Designing a minibinder for the endoribonuclease YoeB

The target is YoeB from Actinoplanes, an RNA-cleaving enzyme of a bacterial toxin family.

Target sequence: MKLSVASSAMEDLEFWATSNPKVLARTIRLIAEITRNPRSGTGKPERLKHVSGEVWSRRITEKDRLVYDIRGDVITVVACRFHYDDH

The site combines the target's opening strand (K2 to V5), neighbouring V74, and a helical surface that includes S7, M10, L13, E14 and much of L24 to R36. The binder has 66 residues and meets this site with its second and third helices and the loop between them.

Starting binder: MPFTKEEKEANQKFFKKVDKRIDELEKSGAEPNPEILLKLFKEARSEGQEIYLSDRMLEYLRKLNQ

The two are predicted to dock like this:
């Protein structure tokens, strides 16, 4: 699998680097895990039902989700801060 | 997912730079950590385009889970 990181996700990672390095560490570990096992593993991976394409989320914190899409052999990390779609 | 010619050339230059940096980190015995990986992600994006990470960068990333 190849990994791409969207600019929105880069902004979220930079936010975590200054505001909560433990969250940064967990987010990076989740990103590493999805490059090997994009559809299973830690963080209760769930496929998002109301978006086009193959989009998944994993829990980072109680409020924060790692959101990524899978297209062919490419994973794109889209966001890793705040997500309200599961309510 | 086709890369343009310009994107392909930028990726090759970046991959050479990052591969050397990973080689130096591994020779020094430094363990992978999230802040080093964030810097590598920033360098991958510094060309103002969305680019894919190299296989070597992905291998280094995966060591964080070990």
């Amino acid at each position: 699998m190849k990994l791409s990181v969207a600019s929105s996700a880069m902004e979220d990672l930079e936010f975590w680097a200054t505001s909560n390095p433990k969250v940064l560490a967990r987010t990076i570990r989740l990103i590493a895990e999805i490059t090997r096992n994009p559809r299973s593993g830690t963080g209760k991976p769930e496929r998002l039902k109301h978006v086009s394409g193959e989009v998944w989320s994993r829990r980072i914190t109680e409020k924060d989700r790692l959101v990524y899409d899978i297209r062919g052999d490419v994973i794109t990390v889209v966001a890793c801060r705040f997500h309200y779609d599961d309510h | 997912m086709p890369f343009t010619k310009e994107e392909k050339e930028a990726n090759q230059k970046f991959f050479k730079k990052v591969d050397k940096r990973i080689d130096e980190l591994e020779k020094s015995g430094a363990e992978p950590n999230p802040e080093i990986l964030l810097k590598l992600f920033k360098e991958a994006r510094s060309e103002g385009q969305e680019i894919y990470l190299s296989d070597r960068m992905l291998e280094y990333l995966r060591k964080l889970n070990q």

All structures and binding effects here are model predictions, not experimental findings. Each step edits the best design so far and is compared with it.

Step 1. Binder E50, in the loop, hydrogen bonds to target S4. How would the binder fare with E50R? Result: Likely worse, so E50 stays. The model cannot place the variant reliably. Arginine reverses the charge and cannot accept a hydrogen bond as glutamate does, which may unsettle the loop beside the target's strand.

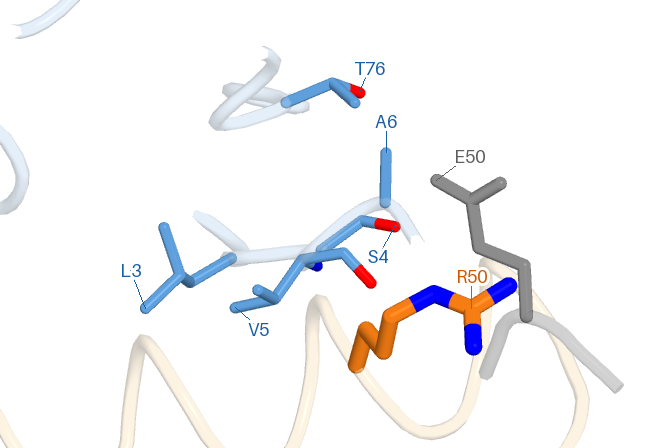
E50R overlaid on the earlier pose near target L3, S4 and V5, with the old side chain gray, the new one orange and the target blue. Here and below, any dashes link polar atoms that lie close in one sampled model; the text goes by what most predictions agree on, which may be fewer bonds.

Step 2. Binder Y52, in the loop, rests against target S4 and V74, while binder L61, in helix 3, touches target A32. Would Y52L+L61R make the binder better? Result: Probably not; it looks worse, and neither edit is kept. No dependable binding pose emerges. Losing an aromatic ring or putting a charge against alanine could each be responsible.

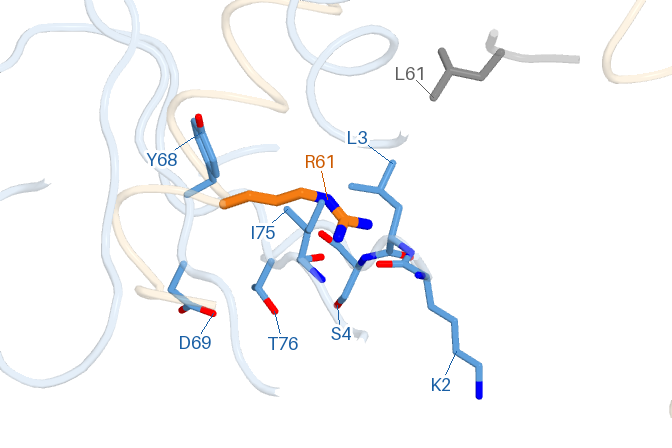
L61R overlaid on the earlier pose, with target K2, L3, S4 and Y68.

Step 3. Binder R45, in helix 2, hydrogen bonds to the backbone of target V5 and lies against S7 and M10. Binder M57, in helix 3, has no lasting target contact. What does R45H+M57A do to affinity? Result: It raises predicted affinity, and both edits are carried forward. H45 still touches target S7 and M10, and now hydrogen bonds to the side chain and backbone of S7. A57 makes no lasting contact. The compact ring may fit better than arginine, but the gain belongs to the pair.

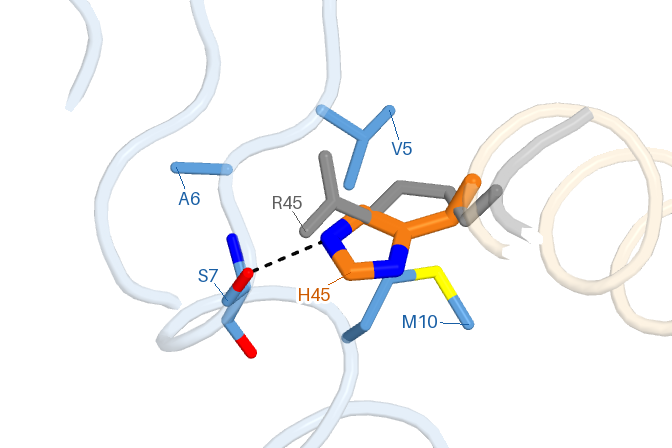
R45H beside target V5, A6, S7 and M10.

Step 4. Binder A30 sits in a loop with no regular target contact. Does A30V leave affinity intact? Result: No, predicted affinity drops, so A30 stays. V30 is also clear of the target. The binder gains hydrogen bonds to target S4 and V5, but its F41 loses target L3 and I31, and its N65 loses the bond to target R29. The branched side chain may shift the binder's helices indirectly.

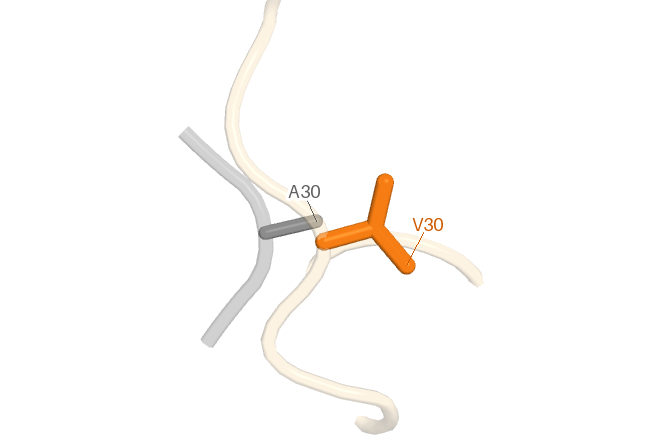
A30V, with no target residue close enough to draw.

Step 5. Binder L38, in helix 2, nestles against target L13 and L24. How would the binder fare with L38I? Result: Likely far worse, and L38 is retained. The variant's position on the target becomes uncertain. Isoleucine is just as hydrophobic but branches nearer the backbone, so this patch probably depends on leucine's shape.

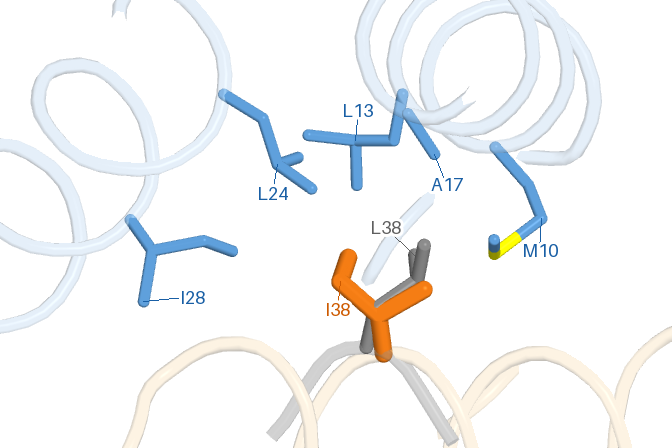
L38I among target M10, L13, A17, L24 and I28.

Step 6. Binder R62, in helix 3, lies against target T35 and hydrogen bonds to its side chain and backbone, close to the like-charged target R36. Would R62I make the binder better? Result: Probably not; it looks far worse and is dropped. The model finds no convincing pose. Isoleucine removes the possible repulsion, but cannot make the bonds to T35, which seem to matter more.

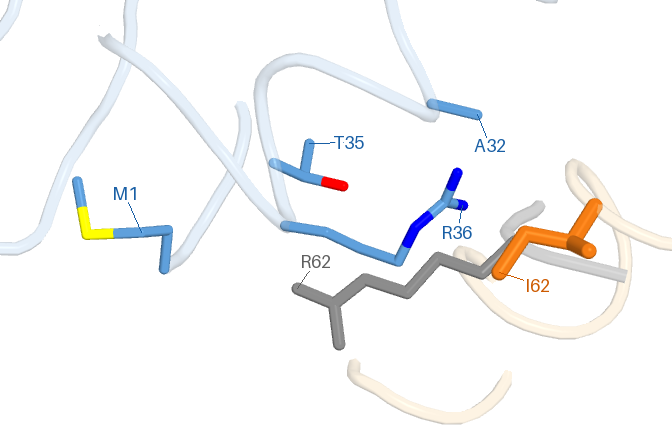
R62I near target A32, T35 and R36.

Step 7. Binder L37, in helix 2, touches target I28. What does L37Y do to affinity? Result: It lowers predicted affinity sharply, so L37 stays. The complex cannot be modelled with confidence. Tyrosine's broad, rigid ring and polar tip may be hard to accommodate beside I28.

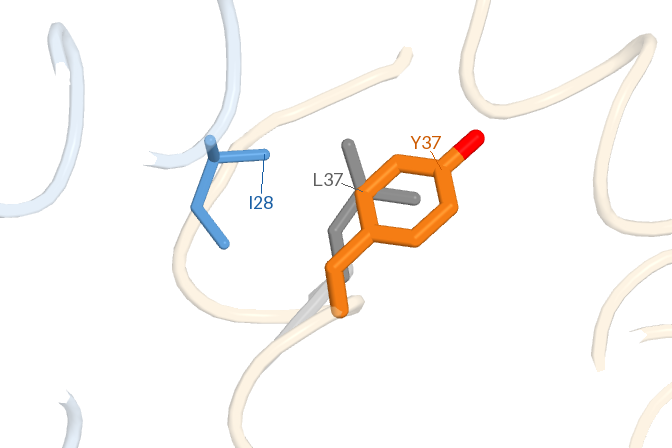
L37Y beside target I28.

Step 8. Binder L38 lies in helix 2 against target L13 and L24. Does L38R leave affinity intact? Result: No, predicted affinity falls steeply, and the edit is discarded. No reliable pose appears. Burying a charge between leucines is probably costly, and together with step 5 this suggests that both shape and nonpolar character count here.

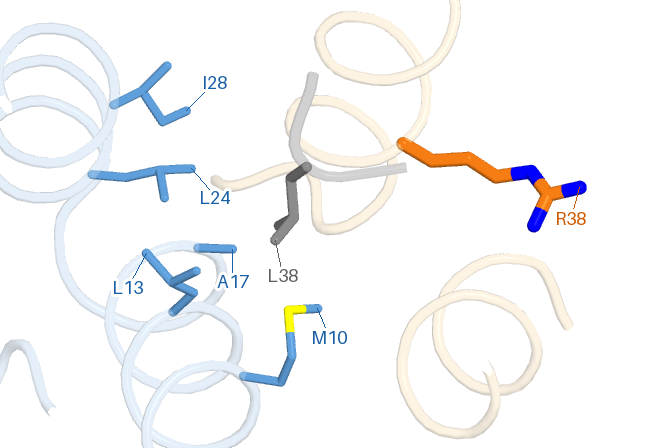
L38R among target M10, L13, A17, L24 and I28.

Step 9. In helix 3, binder L61 touches target A32, and binder L64 touches target I28 and R29. How would the binder fare with L61I+L64T? Result: Likely far worse, so both leucines remain. The model gives no trustworthy placement. Both replacements branch near the backbone, which suits a helix less well, and threonine offers less nonpolar surface. Either edit could be the cause.

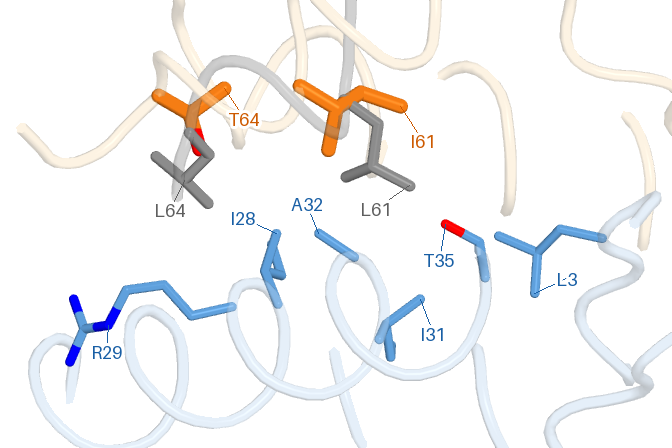
L61I+L64T overlaid on the earlier pose, near target I28, R29, A32 and T35.

Step 10. Binder L25, in helix 1, has no persistent contact with the target. Would L25F make the binder better? Result: Probably not; it looks far worse, and L25 stays. The pose becomes uncertain. Target contacts do not explain this, although the larger ring might disturb the binder's own fold.

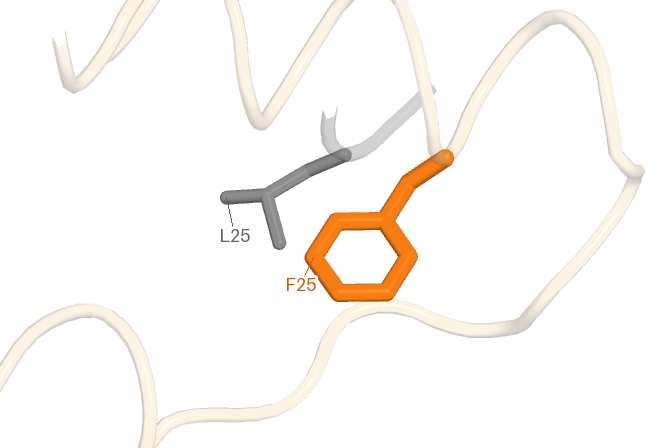
L25F, with no target residue close enough to draw.

Step 11. Binder K42, in helix 2, lies against target M10 and E14. What does K42R do to affinity? Result: It raises predicted affinity and joins the best design so far. R42 forms a salt bridge with target E14, a pairing that arginine's reach and broad charged tip probably favor. In the binder's loop, the E50 backbone bonds to target S4, and I51 settles against target K2 and V74. Binder Y52 leaves target K2, and binder H45 loses its bonds to target S7, so those bonds appear dispensable.

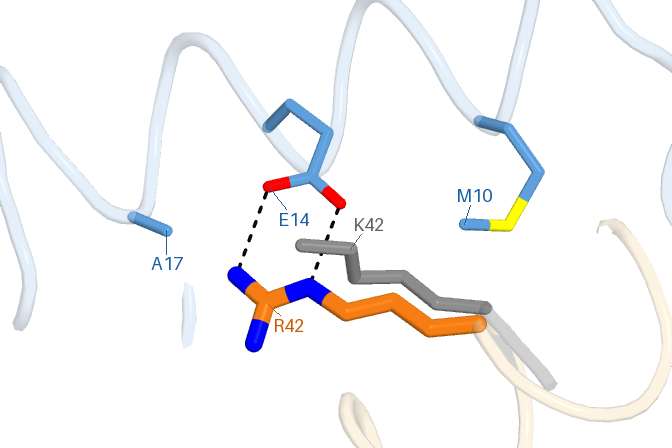
K42R near target M10, E14 and A17.

Step 12. Binder Q49, in the loop, makes no sustained target contact. Does Q49K leave affinity intact? Result: No, predicted affinity drops a long way, so Q49 stays. K49 makes no sustained contact either, but neighbouring E50 loses its backbone bond to target S4, and I51 leaves target K2 and V74. The added charge may change how the loop lies.

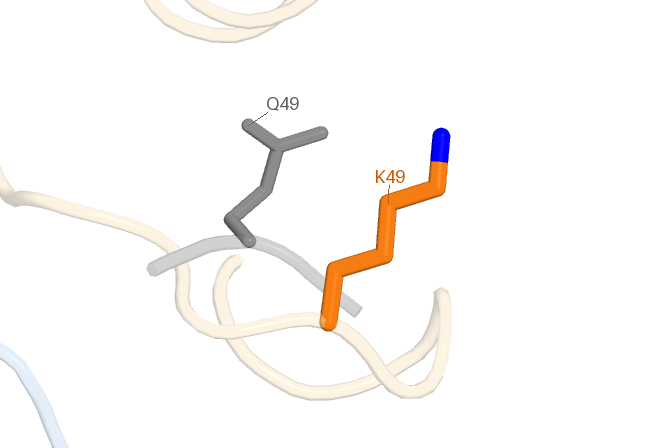
Q49K, with the old binder overlaid on the new pose and no target residue close enough to draw.

Step 13. Binder E50 now bonds to target S4 through its backbone. How would this version of the binder fare with E50R? Result: Likely worse, as in step 1, and E50 stays. R50 has no lasting target contact. Binder I51 loses target K2 and V74, while binder F41 trades target L13 for V5. New contacts from binder Y52 and L53 to the target's strand do not appear to compensate. Even a backbone bond can depend on a side chain, perhaps through its effect on loop shape.

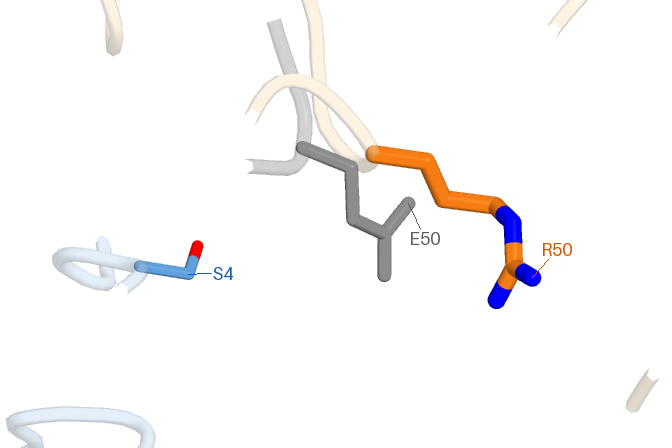
E50R beside target S4.

Step 14. Binder K8, in helix 1, has no regular contact with the target. Would K8L make the binder better? Result: Probably not; it looks far worse and is set aside. L8 also stays clear of the target. The binder's loop rearranges its hydrogen bonds to the target's strand, its I51 loses target K2, and its F41 loses target I31. The contacts do not show why this edit has such a large effect.

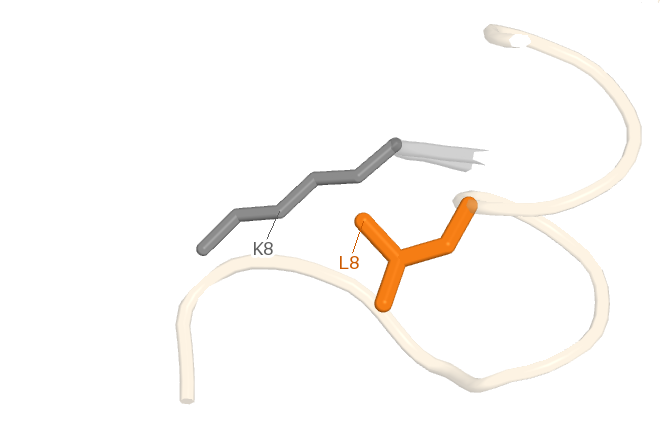
K8L, with no target residue close enough to draw.

Step 15. Binder R42, in helix 2, pairs with target E14. Binder R62, in helix 3, bonds to target T35 and touches T35 and R36. What does R42K+R62K do to affinity? Result: It lowers predicted affinity greatly, so both arginines stay. K42 keeps the salt bridge and touches target M10, but K62 touches only target R36. Binder H45 regains a bond to target S7, while the loop shifts and binder I51 leaves target K2 and V74. Losing T35 is a plausible cause, though the pair also undoes step 11. Keeping the charges is apparently not enough.

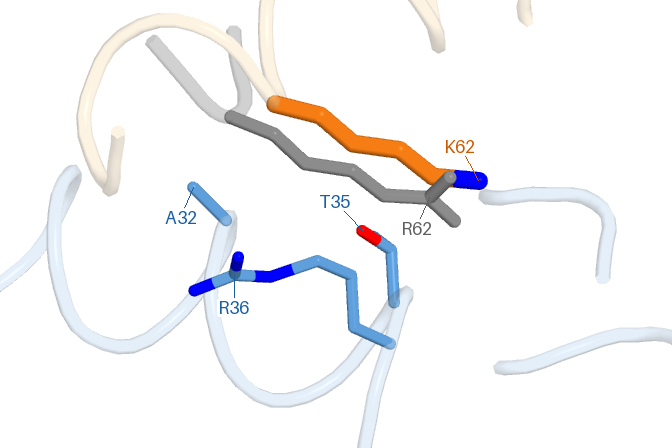
R62K near target A32, T35 and R36.

Step 16. In helix 2, binder F41 sits among target L3, M10, L13 and I31, and binder R42 pairs with target E14. Does F41P+R42Y leave affinity intact? Result: No, predicted affinity falls heavily, and neither edit is kept. The model cannot settle on a pose. Proline removes the central ring and tends to break helices, while tyrosine cannot form the salt bridge. Their separate effects are unknown.

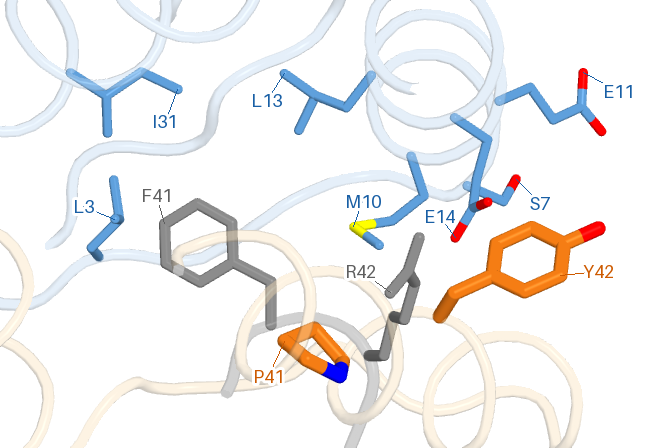
F41P+R42Y near target L3, M10, L13, E14 and I31.

Step 17. Binder I51, in the loop, rests on target K2 and V74. How would the binder fare with I51R? Result: Likely far worse, so I51 remains. R51 gives up those contacts for a backbone bond to target S4. Binder E50 and Y52 lose their backbone bonds to the strand, and binder L38 loses target L24, although binder F3, F41 and Y52 find new contacts. A positive side chain probably sits poorly between the target's lysine and valine.

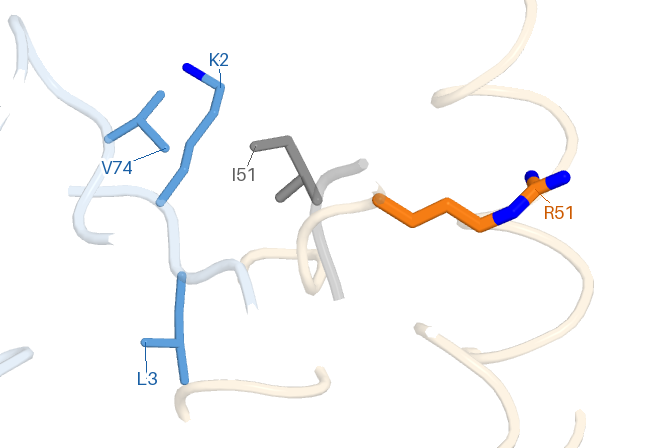
I51R near target K2, L3 and V74.

Step 18. Binder L37, in helix 2, touches target I28, while binder R62, in helix 3, bonds to target T35 and touches R36. Would L37R+R62G make the binder better? Result: Probably not; it looks far worse, and both edits are dropped. No credible pose is found. Arginine puts a charge on a nonpolar contact, while glycine removes the bonding side chain and may loosen the helix. Either could account for the loss.

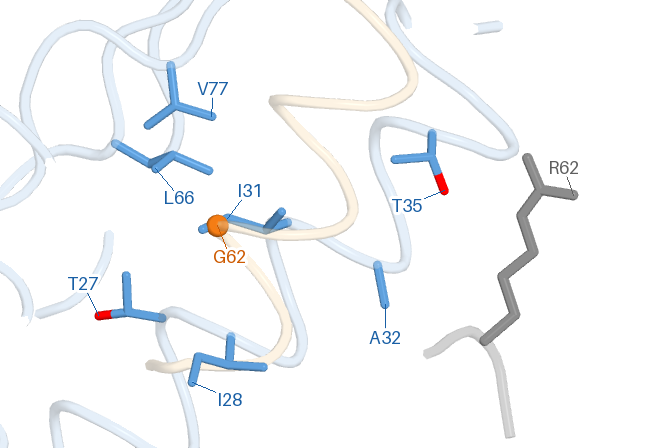
R62G overlaid on the earlier pose, near target I28, I31, A32 and T35.

Step 19. Binder L37 lies in helix 2 against target I28. What does L37M do to affinity? Result: It raises predicted affinity and is kept. M37 holds the contact with target I28, and binder F41 now reaches I28 too. Unlike tyrosine or arginine, methionine is both flexible and nonpolar, which may let the helix settle more snugly.

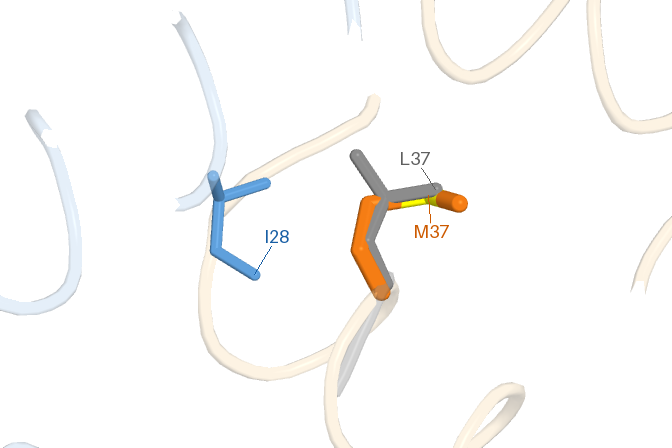
L37M beside target I28.

The best design overall carries L37M+K42R+R45H+M57A. It is predicted to bind far better than the starting design, and its interface is modelled with confidence.

Final binder: MPFTKEEKEANQKFFKKVDKRIDELEKSGAEPNPEIMLKLFREAHSEGQEIYLSDRALEYLRKLNQ

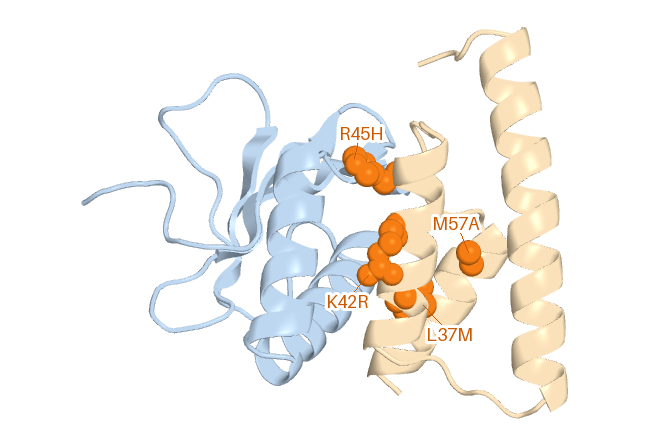
The whole final complex, with the target pale blue, the binder pale orange and the side chains that differ from the start as orange spheres.

The predictions favor a closely fitted nonpolar centre on binder helix 2: flexible methionine at 37 against target I28, leucine at 38 against target L13 and L24, and F41 spanning target L3, M10, L13, I28 and I31. Beside it they favor arginine at 42, paired with target E14. Binder H45 rests on target S7 and M10, but its benefit is seen only together with M57A.

On helix 3, the predictions favor arginine at 62 for hydrogen bonding to target T35. Binder L61 and L64 cover target A32 and I28, though neither is edited alone. In the binder's loop, they favor glutamate at 50, whose backbone bonds to target S4, and nonpolar I51 against target K2 and V74. Binder Y52 also bonds to the backbone of the target's strand.

The predictions argue against new positive charges at binder positions 49 to 51, tyrosine at 37, and isoleucine or arginine at 38. They also call for care away from the interface, since K8L, L25F and A30V each weaken modelled binding from positions with no lasting target contact.